Variants of a minibinder against a DUF4148 domain-containing protein

The target is a DUF4148 domain-containing protein from Nitrospirota.

Target sequence: MKQVMWGAALLSVCATSLVFAQAETPRIDQRQANQEKRIDQGIAGGQLNEREATRLNNQQEHVNKMEDKAKSDGVVTKKERARISHAQDRTSRHIARQKHDR

Starting binder sequence: SPNLTLLMILIERFIRRTARSLKKIEEILERLAAGEDPEETLKELEKAIRDLEEMVRESMANIMEYAEKAKEEIKRENQ

Backbone model:
Amino acid sequence: MKQVMWGAALLSVCATSLVFAQAETPRIDQRQANQEKRIDQGIAGGQLNEREATRLNNQQEHVNKMEDKAKSDGVVTKKERARISHAQDRTSRHIARQKHDR
Amino acid sequence: SPNLTLLMILIERFIRRTARSLKKIEEILERLAAGEDPEETLKELEKAIRDLEEMVRESMANIMEYAEKAKEEIKRENQ
């Protein structure tokens, strides 16, 4: 009887830990939205030419696909968060570089 | 034409961003239907709808501004 209750308690702690490792990525989502806005404004304002806009668009869609894949099973691991964040860092630097190299 | 290409990119990006926002809202509605923390889930829904509304407003402004620039450029090129 007590061993079964102890096993149930362990399973409950493990399930709770999996929920915390779940797909909530509010910082990543906010950064992605901000980057999408910066690209669109750069296109509309004439700061990005056709080639630059195409490259940034493709780069952004690659990050979107990484996020979709990471969220597909309902859990985003620390490693996946780091990879997405690093890709977002590269995109952010690329946006700033293209706008300044005008 | 590079101006037409850029306009098409803006419209394509708007379509993709809208589809992602609608998918997020659909997922929130599924959680609400499942009864998961209804007060918090309703707050998430409200925020997602506000974010979509803002994105649409900003995207339409950018698209229309650029379309006017492209139309003026085409008129100059044809003169």

All structures and shifts in binding described here are computed predictions, not measurements.

1. If the binder carried L6K+L10E, would its predicted binding get stronger? No, it would weaken sharply. In the starting design, binder Leu6 rests against target Ile43, Asn49 and Glu50, and binder Leu10 against target Asp40 and Ile43. The variant has no reliable placement on the target, probably because charged side chains make a poor cover for nonpolar Ile43. The starting design remains the current lead.

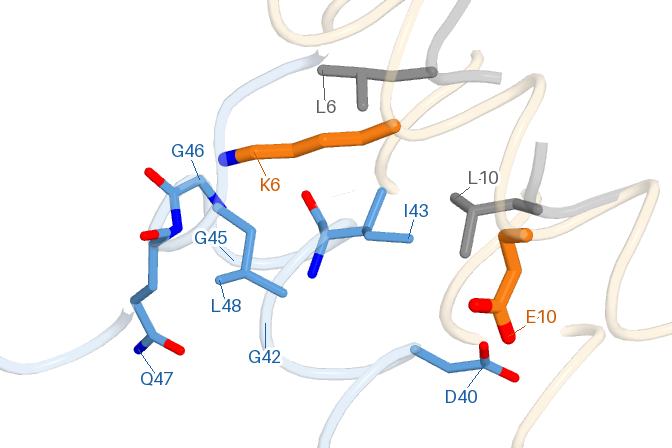
L6K+L10E is overlaid on the earlier pose, with old side chains gray, new ones orange and target residues, including Asp40 and Ile43, blue. These views use one predicted model apiece and draw its polar contacts as dashes; the text counts only contacts that most of the models share.

2. Is L6V+N62Q expected to increase affinity? No; a large decrease is expected. Binder Asn62, on the second helix, originally touches target Ala44, but the variant cannot be placed with confidence. The shorter valine may fail to reach the surface that Leu6 covers, although the two changes cannot be judged separately.

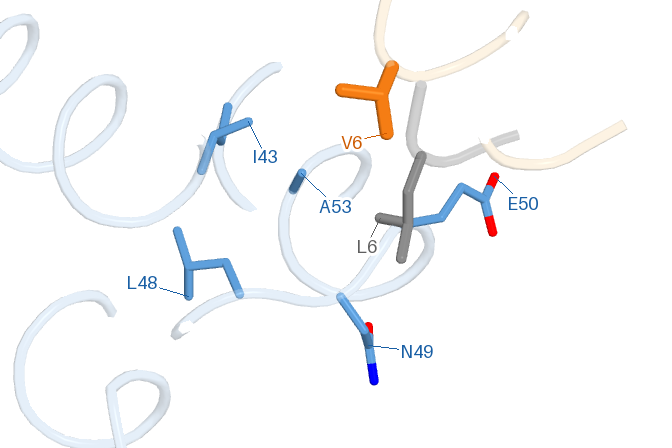
L6V is shown with target Ile43, Asn49 and Glu50.

3. How does predicted binding shift, if at all, with N62K? It shifts downward. Binder Lys62 meets target Ala44 just as the asparagine does. Elsewhere, binder Glu58 loses its salt bridge to target Lys37, while binder Ile9 gains contact with target Ala53 and Thr54. These mixed effects do not clearly explain the decline.

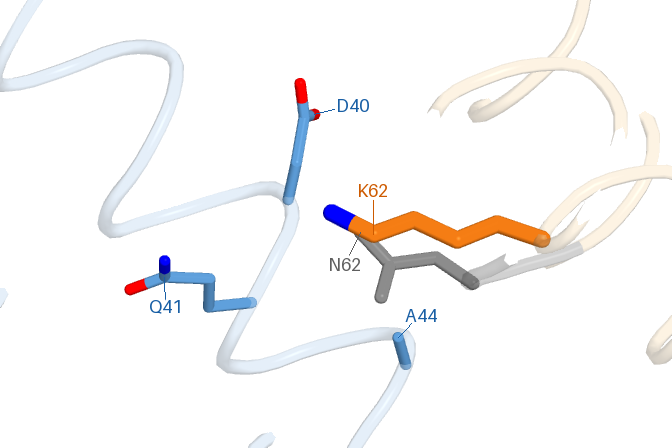
N62K is shown with target Asp40, Gln41 and Ala44.

4. With R20N+E58W, would modelled binding get stronger? No, it would stay about the same. Binder position 20 gives up a salt bridge to target Glu36 and contact with Asn64, and binder Trp58 lies against target Asp40 instead of pairing with Lys37. Binder Arg16 picks up a bridge to Glu36, which may compensate.

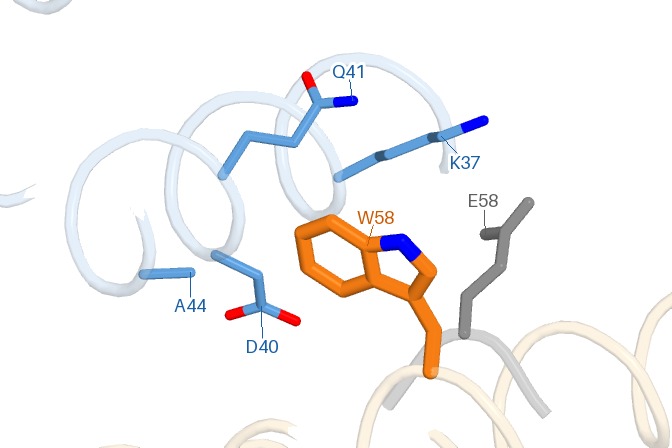
E58W is shown with target Lys37 and Asp40.

5. Is N62W+K69F expected to raise affinity? No; little change is expected. Binder Trp62 spreads across target Lys37, Asp40 and Gln41. Binder Lys69 hydrogen-bonds to the backbone of target Ala44, whereas Phe69 finds no lasting partner. The gain and loss may cancel, or neither may matter much.

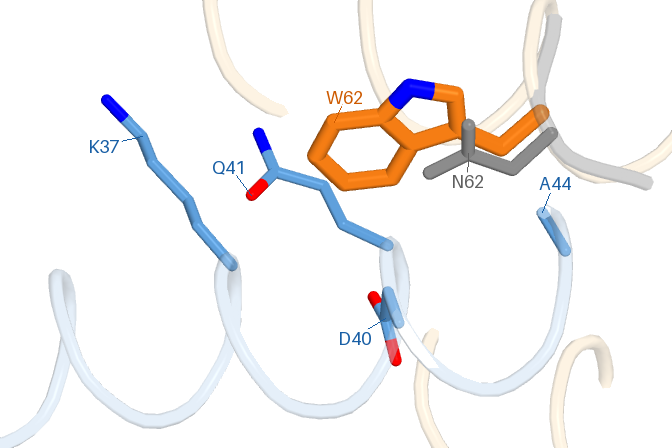
N62W is shown with target Lys37, Asp40, Gln41 and Ala44.

6. Which way, if any, does computed binding move with E58R+N62Y? It hardly moves. Binder Tyr62 reaches target Asp40 and Gln41 as well as Ala44. Binder Arg58 still touches target Lys37, but like charges now replace a salt bridge, perhaps offsetting the ring's broader contact.

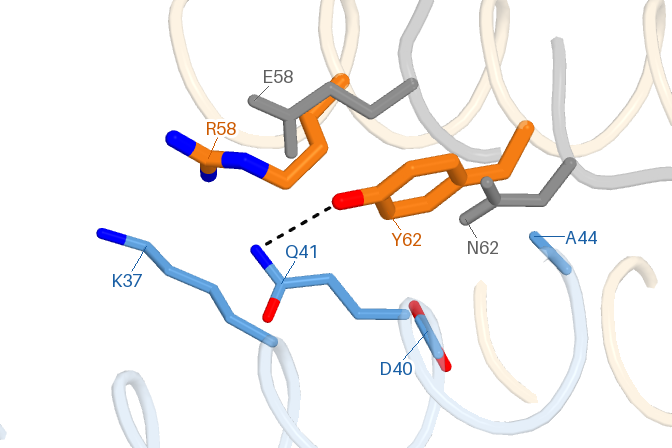
E58R+N62Y is shown with target Lys37, Asp40, Gln41 and Ala44.

7. If the binder carried L6D+R13L, would it be predicted to bind more tightly? No, far more weakly, and no dependable bound arrangement emerges. In the current lead, binder Arg13 forms a salt bridge with target Asp40, lies against Ile39, and hydrogen-bonds to Asn57 and the Glu36 backbone. Leucine cannot make those polar links, and binder Asp6 would bring charge beside target Ile43. This variant alone cannot apportion the damage.

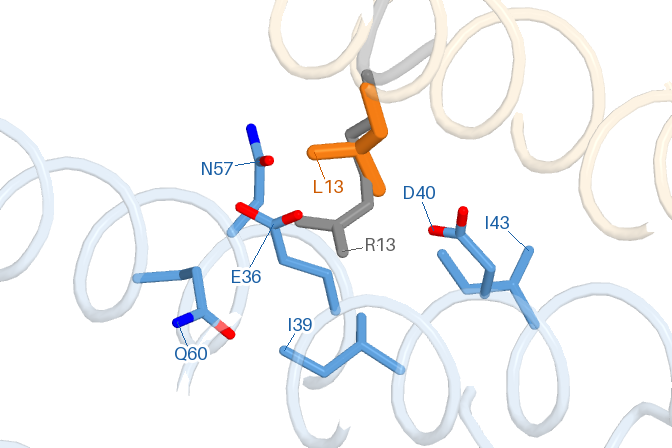
R13L is overlaid on the earlier pose, with target Glu36, Ile39, Asp40 and Asn57.

8. Is higher affinity expected from L10F+R20D? No; it should stay about level. Binder Phe10 covers target Asp40 and Ile43 as leucine does, suggesting room for a larger nonpolar group. Binder Asp20 loses the arginine's contacts with target Glu36 and Asn64, which again appear dispensable.

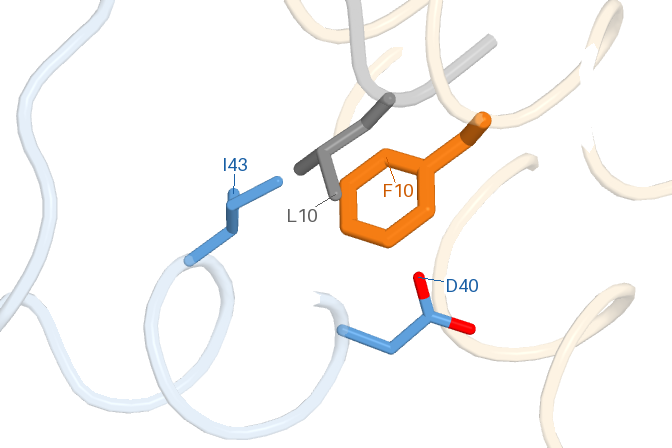
L10F is shown with target Asp40 and Ile43.

9. How does predicted binding respond to R20K+A61P? It barely shifts. Binder Lys20 pairs with target Glu67 in place of Glu36, and binder position 61 makes no persistent target contact as either residue. Proline usually strains a helix, but no net cost appears here.

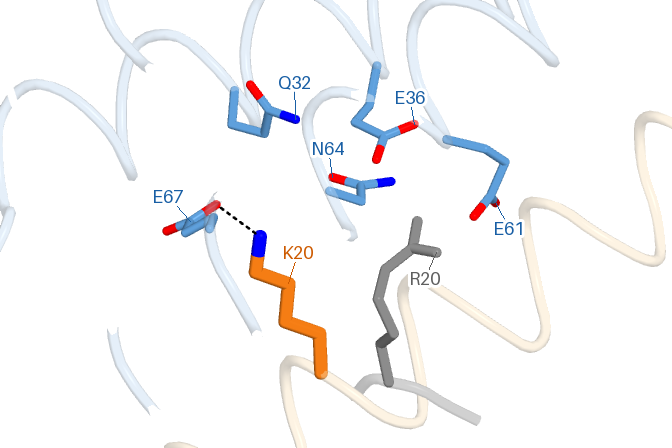
R20K is shown with target Glu36, Asn64 and Glu67.

10. Would R13W+R17H strengthen modelled binding? No, it would weaken it greatly, leaving the binder's placement uncertain. Binder Arg17 normally bridges to target Glu36 and Asp40, so this acidic patch loses both that residue and Arg13 as partners. The missing charge, the bulk of tryptophan or both could be responsible.

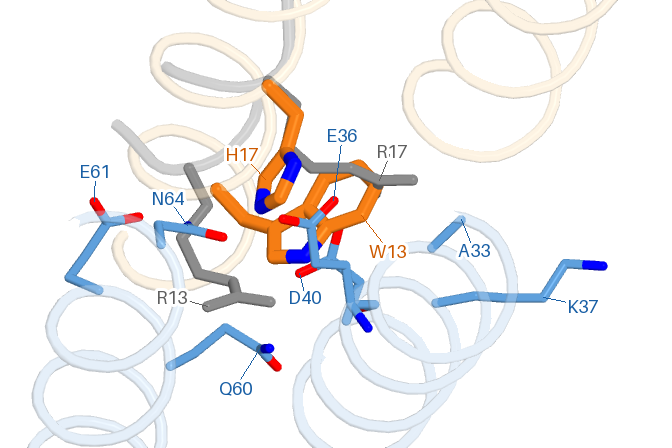
R13W+R17H is overlaid on the earlier pose, with target Glu36, Lys37 and Asp40.

11. Is E58K expected to increase affinity? No; essentially no change is expected. Binder Lys58 no longer engages target Lys37, suggesting that the original salt bridge adds little, though new contacts from binder Ile9 and Glu12 may mask a loss. The starting design is still the current lead.

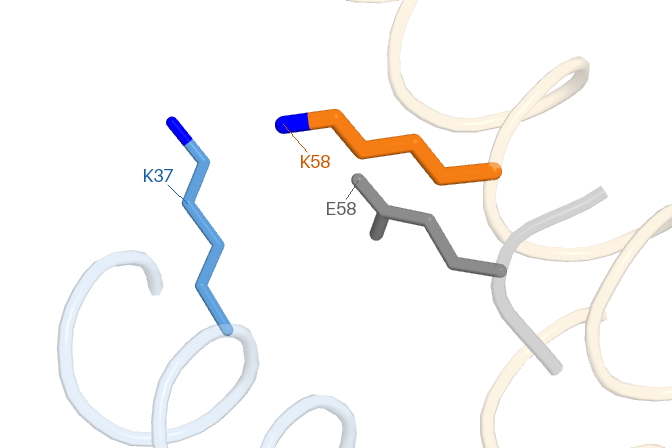
E58K is shown with target Lys37.

12. How does computed binding shift, if at all, with E26G? It shifts upward, and this variant becomes the current lead. Position 26, on the binder's first helix, has no stable contact with the target before or after. Binder Asn62 gains contact with target Asp40, but that does not readily explain the improvement.

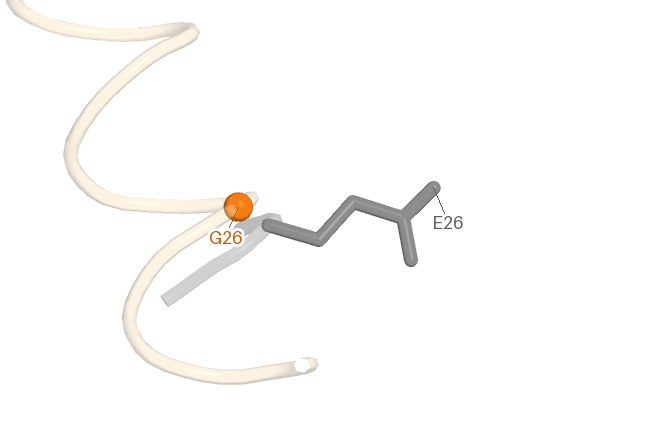
E26G is shown with no target residue near enough to draw.

13. If the current lead carried I9L+R13S, would its predicted binding get stronger? Yes, it would, and both changes carry forward. Binder Leu9 settles against target Ala53 and Asn57, where Ile9 only grazes the surface. Binder Ser13 replaces the arginine's network with hydrogen bonds to target Glu36 and Asp40. The binder repositions, and its Arg16 engages target Glu36 and Asn57. A smaller residue at 13 may let the helix sit better, but neither change is tested alone.

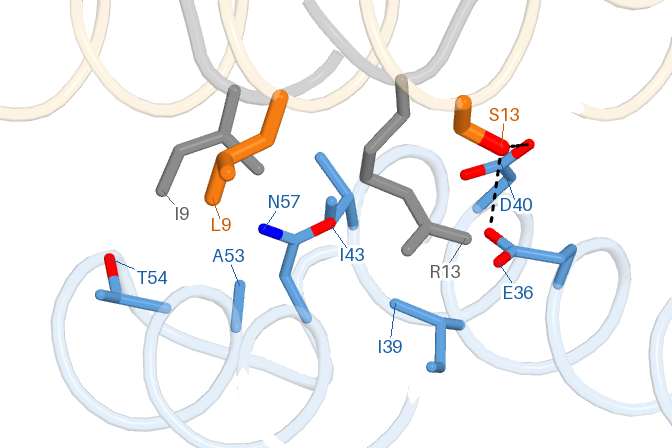
I9L+R13S is shown with target Glu36, Asp40, Ala53 and Asn57.

14. Is P2T+N62F expected to improve affinity? No; a steep drop is expected. Binder Pro2 sits against target Glu50, which Thr2 only brushes. Binder Phe62 covers target Lys37, Asp40, Gln41 and Ala44, where asparagine makes little contact. However, the binder moves, its Leu9 leaving target Ala53 and Asn57 and its Arg16 losing the bridge to Glu36. Either change could be unseating the first helix.

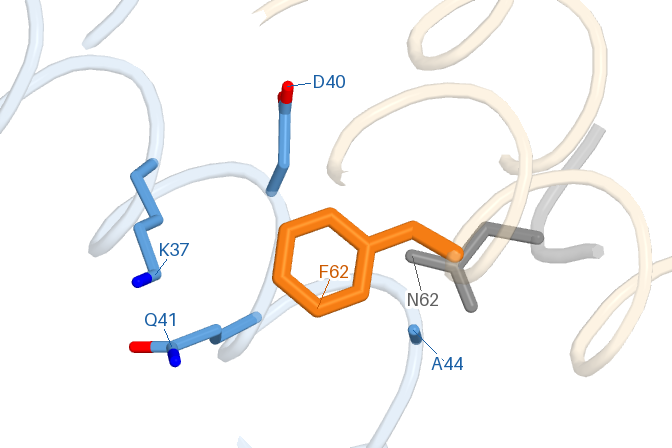
N62F is shown with target Lys37, Asp40, Gln41 and Ala44.

15. What happens to predicted binding with E12D? It falls. Binder Glu12 just reaches target Asn57, and the shorter aspartate does not. Binder Arg16 also loses its links to target Glu36 and Asn57, so the glutamate may help hold that arginine in position.

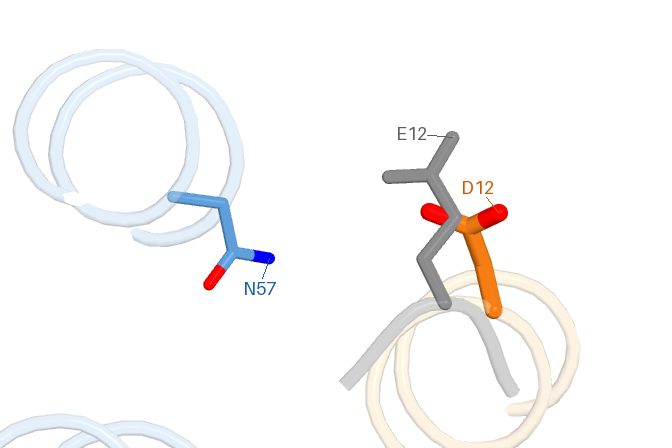
E12D is shown with target Asn57.

16. With L9I+S13L, would modelled binding get stronger? Yes, it would, making this the current lead. Binder Ile9 adds target Ile43 and Thr54 to the Ala53 and Asn57 contacts. Binder Leu13 trades serine's hydrogen bonds for packing against target Glu36, Ile39 and Asp40. Together they plausibly bury more nonpolar surface. Leucine's fit here also points to L6D as the likelier problem in variant 7.

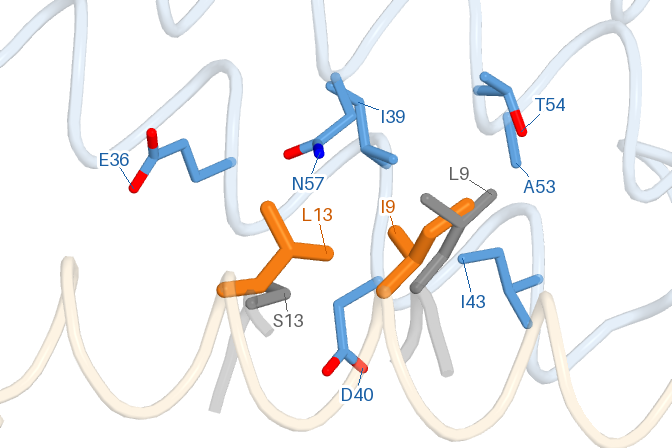
L9I+S13L is shown with target Ile39, Ile43, Ala53, Thr54 and Asn57.

17. Is E30A+Y66M expected to increase affinity? No; no real change is expected, and the current lead stands. Binder Ala30 loses a glancing contact with target Ala21. Binder Tyr66 lies against target Ile43 and hydrogen-bonds to its backbone, whereas Met66 scarcely reaches it, so the tyrosine seems replaceable.

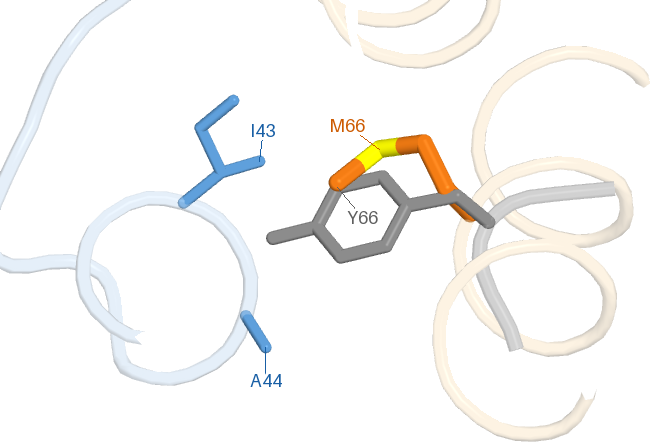
Y66M is shown with target Ile43 and Ala44.

The best design overall is variant 16, which differs from the start by R13L+E26G. Its interface is confidently modelled, and it is predicted to bind far better than the starting design.

Final binder sequence: SPNLTLLMILIELFIRRTARSLKKIGEILERLAAGEDPEETLKELEKAIRDLEEMVRESMANIMEYAEKAKEEIKRENQ

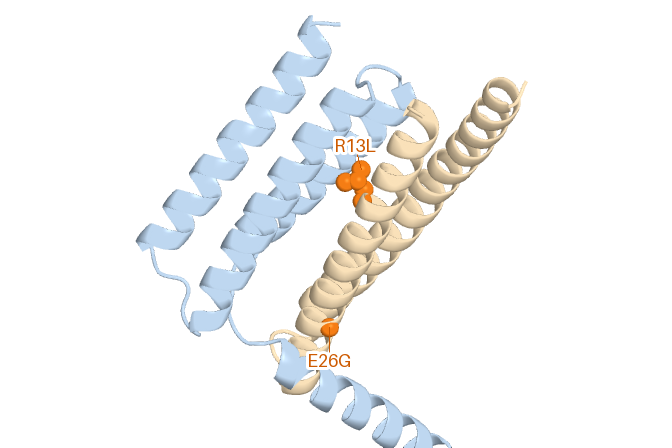
The final complex is shown with the target pale blue, the binder pale orange and the changes R13L+E26G as orange spheres.

The predictions favor a binder whose first helix lays nonpolar side chains over the target surface around Ile39, Ile43 and Ala53. That means leucine at binder position 6, leucine or phenylalanine at 10, and isoleucine at 9 paired with leucine at 13. Polar partners border this strip: binder Arg16 and Arg17 pair with target Glu36 and Asp40, and binder Glu12 reaches target Asn57. Binder Pro2, against target Glu50, seems worth keeping, and Gly26 is favored for reasons the contacts leave unclear.

Binder positions 20, 58, 66 and 69 appear tolerant, and no variant with an aromatic residue at 62 brings a predicted gain. The predictions argue against aspartate at 12 and lysine at 62. On the less certain evidence of paired changes, they also disfavor a charged or shorter residue at 6, glutamate at 10, R13W+R17H and P2T+N62F.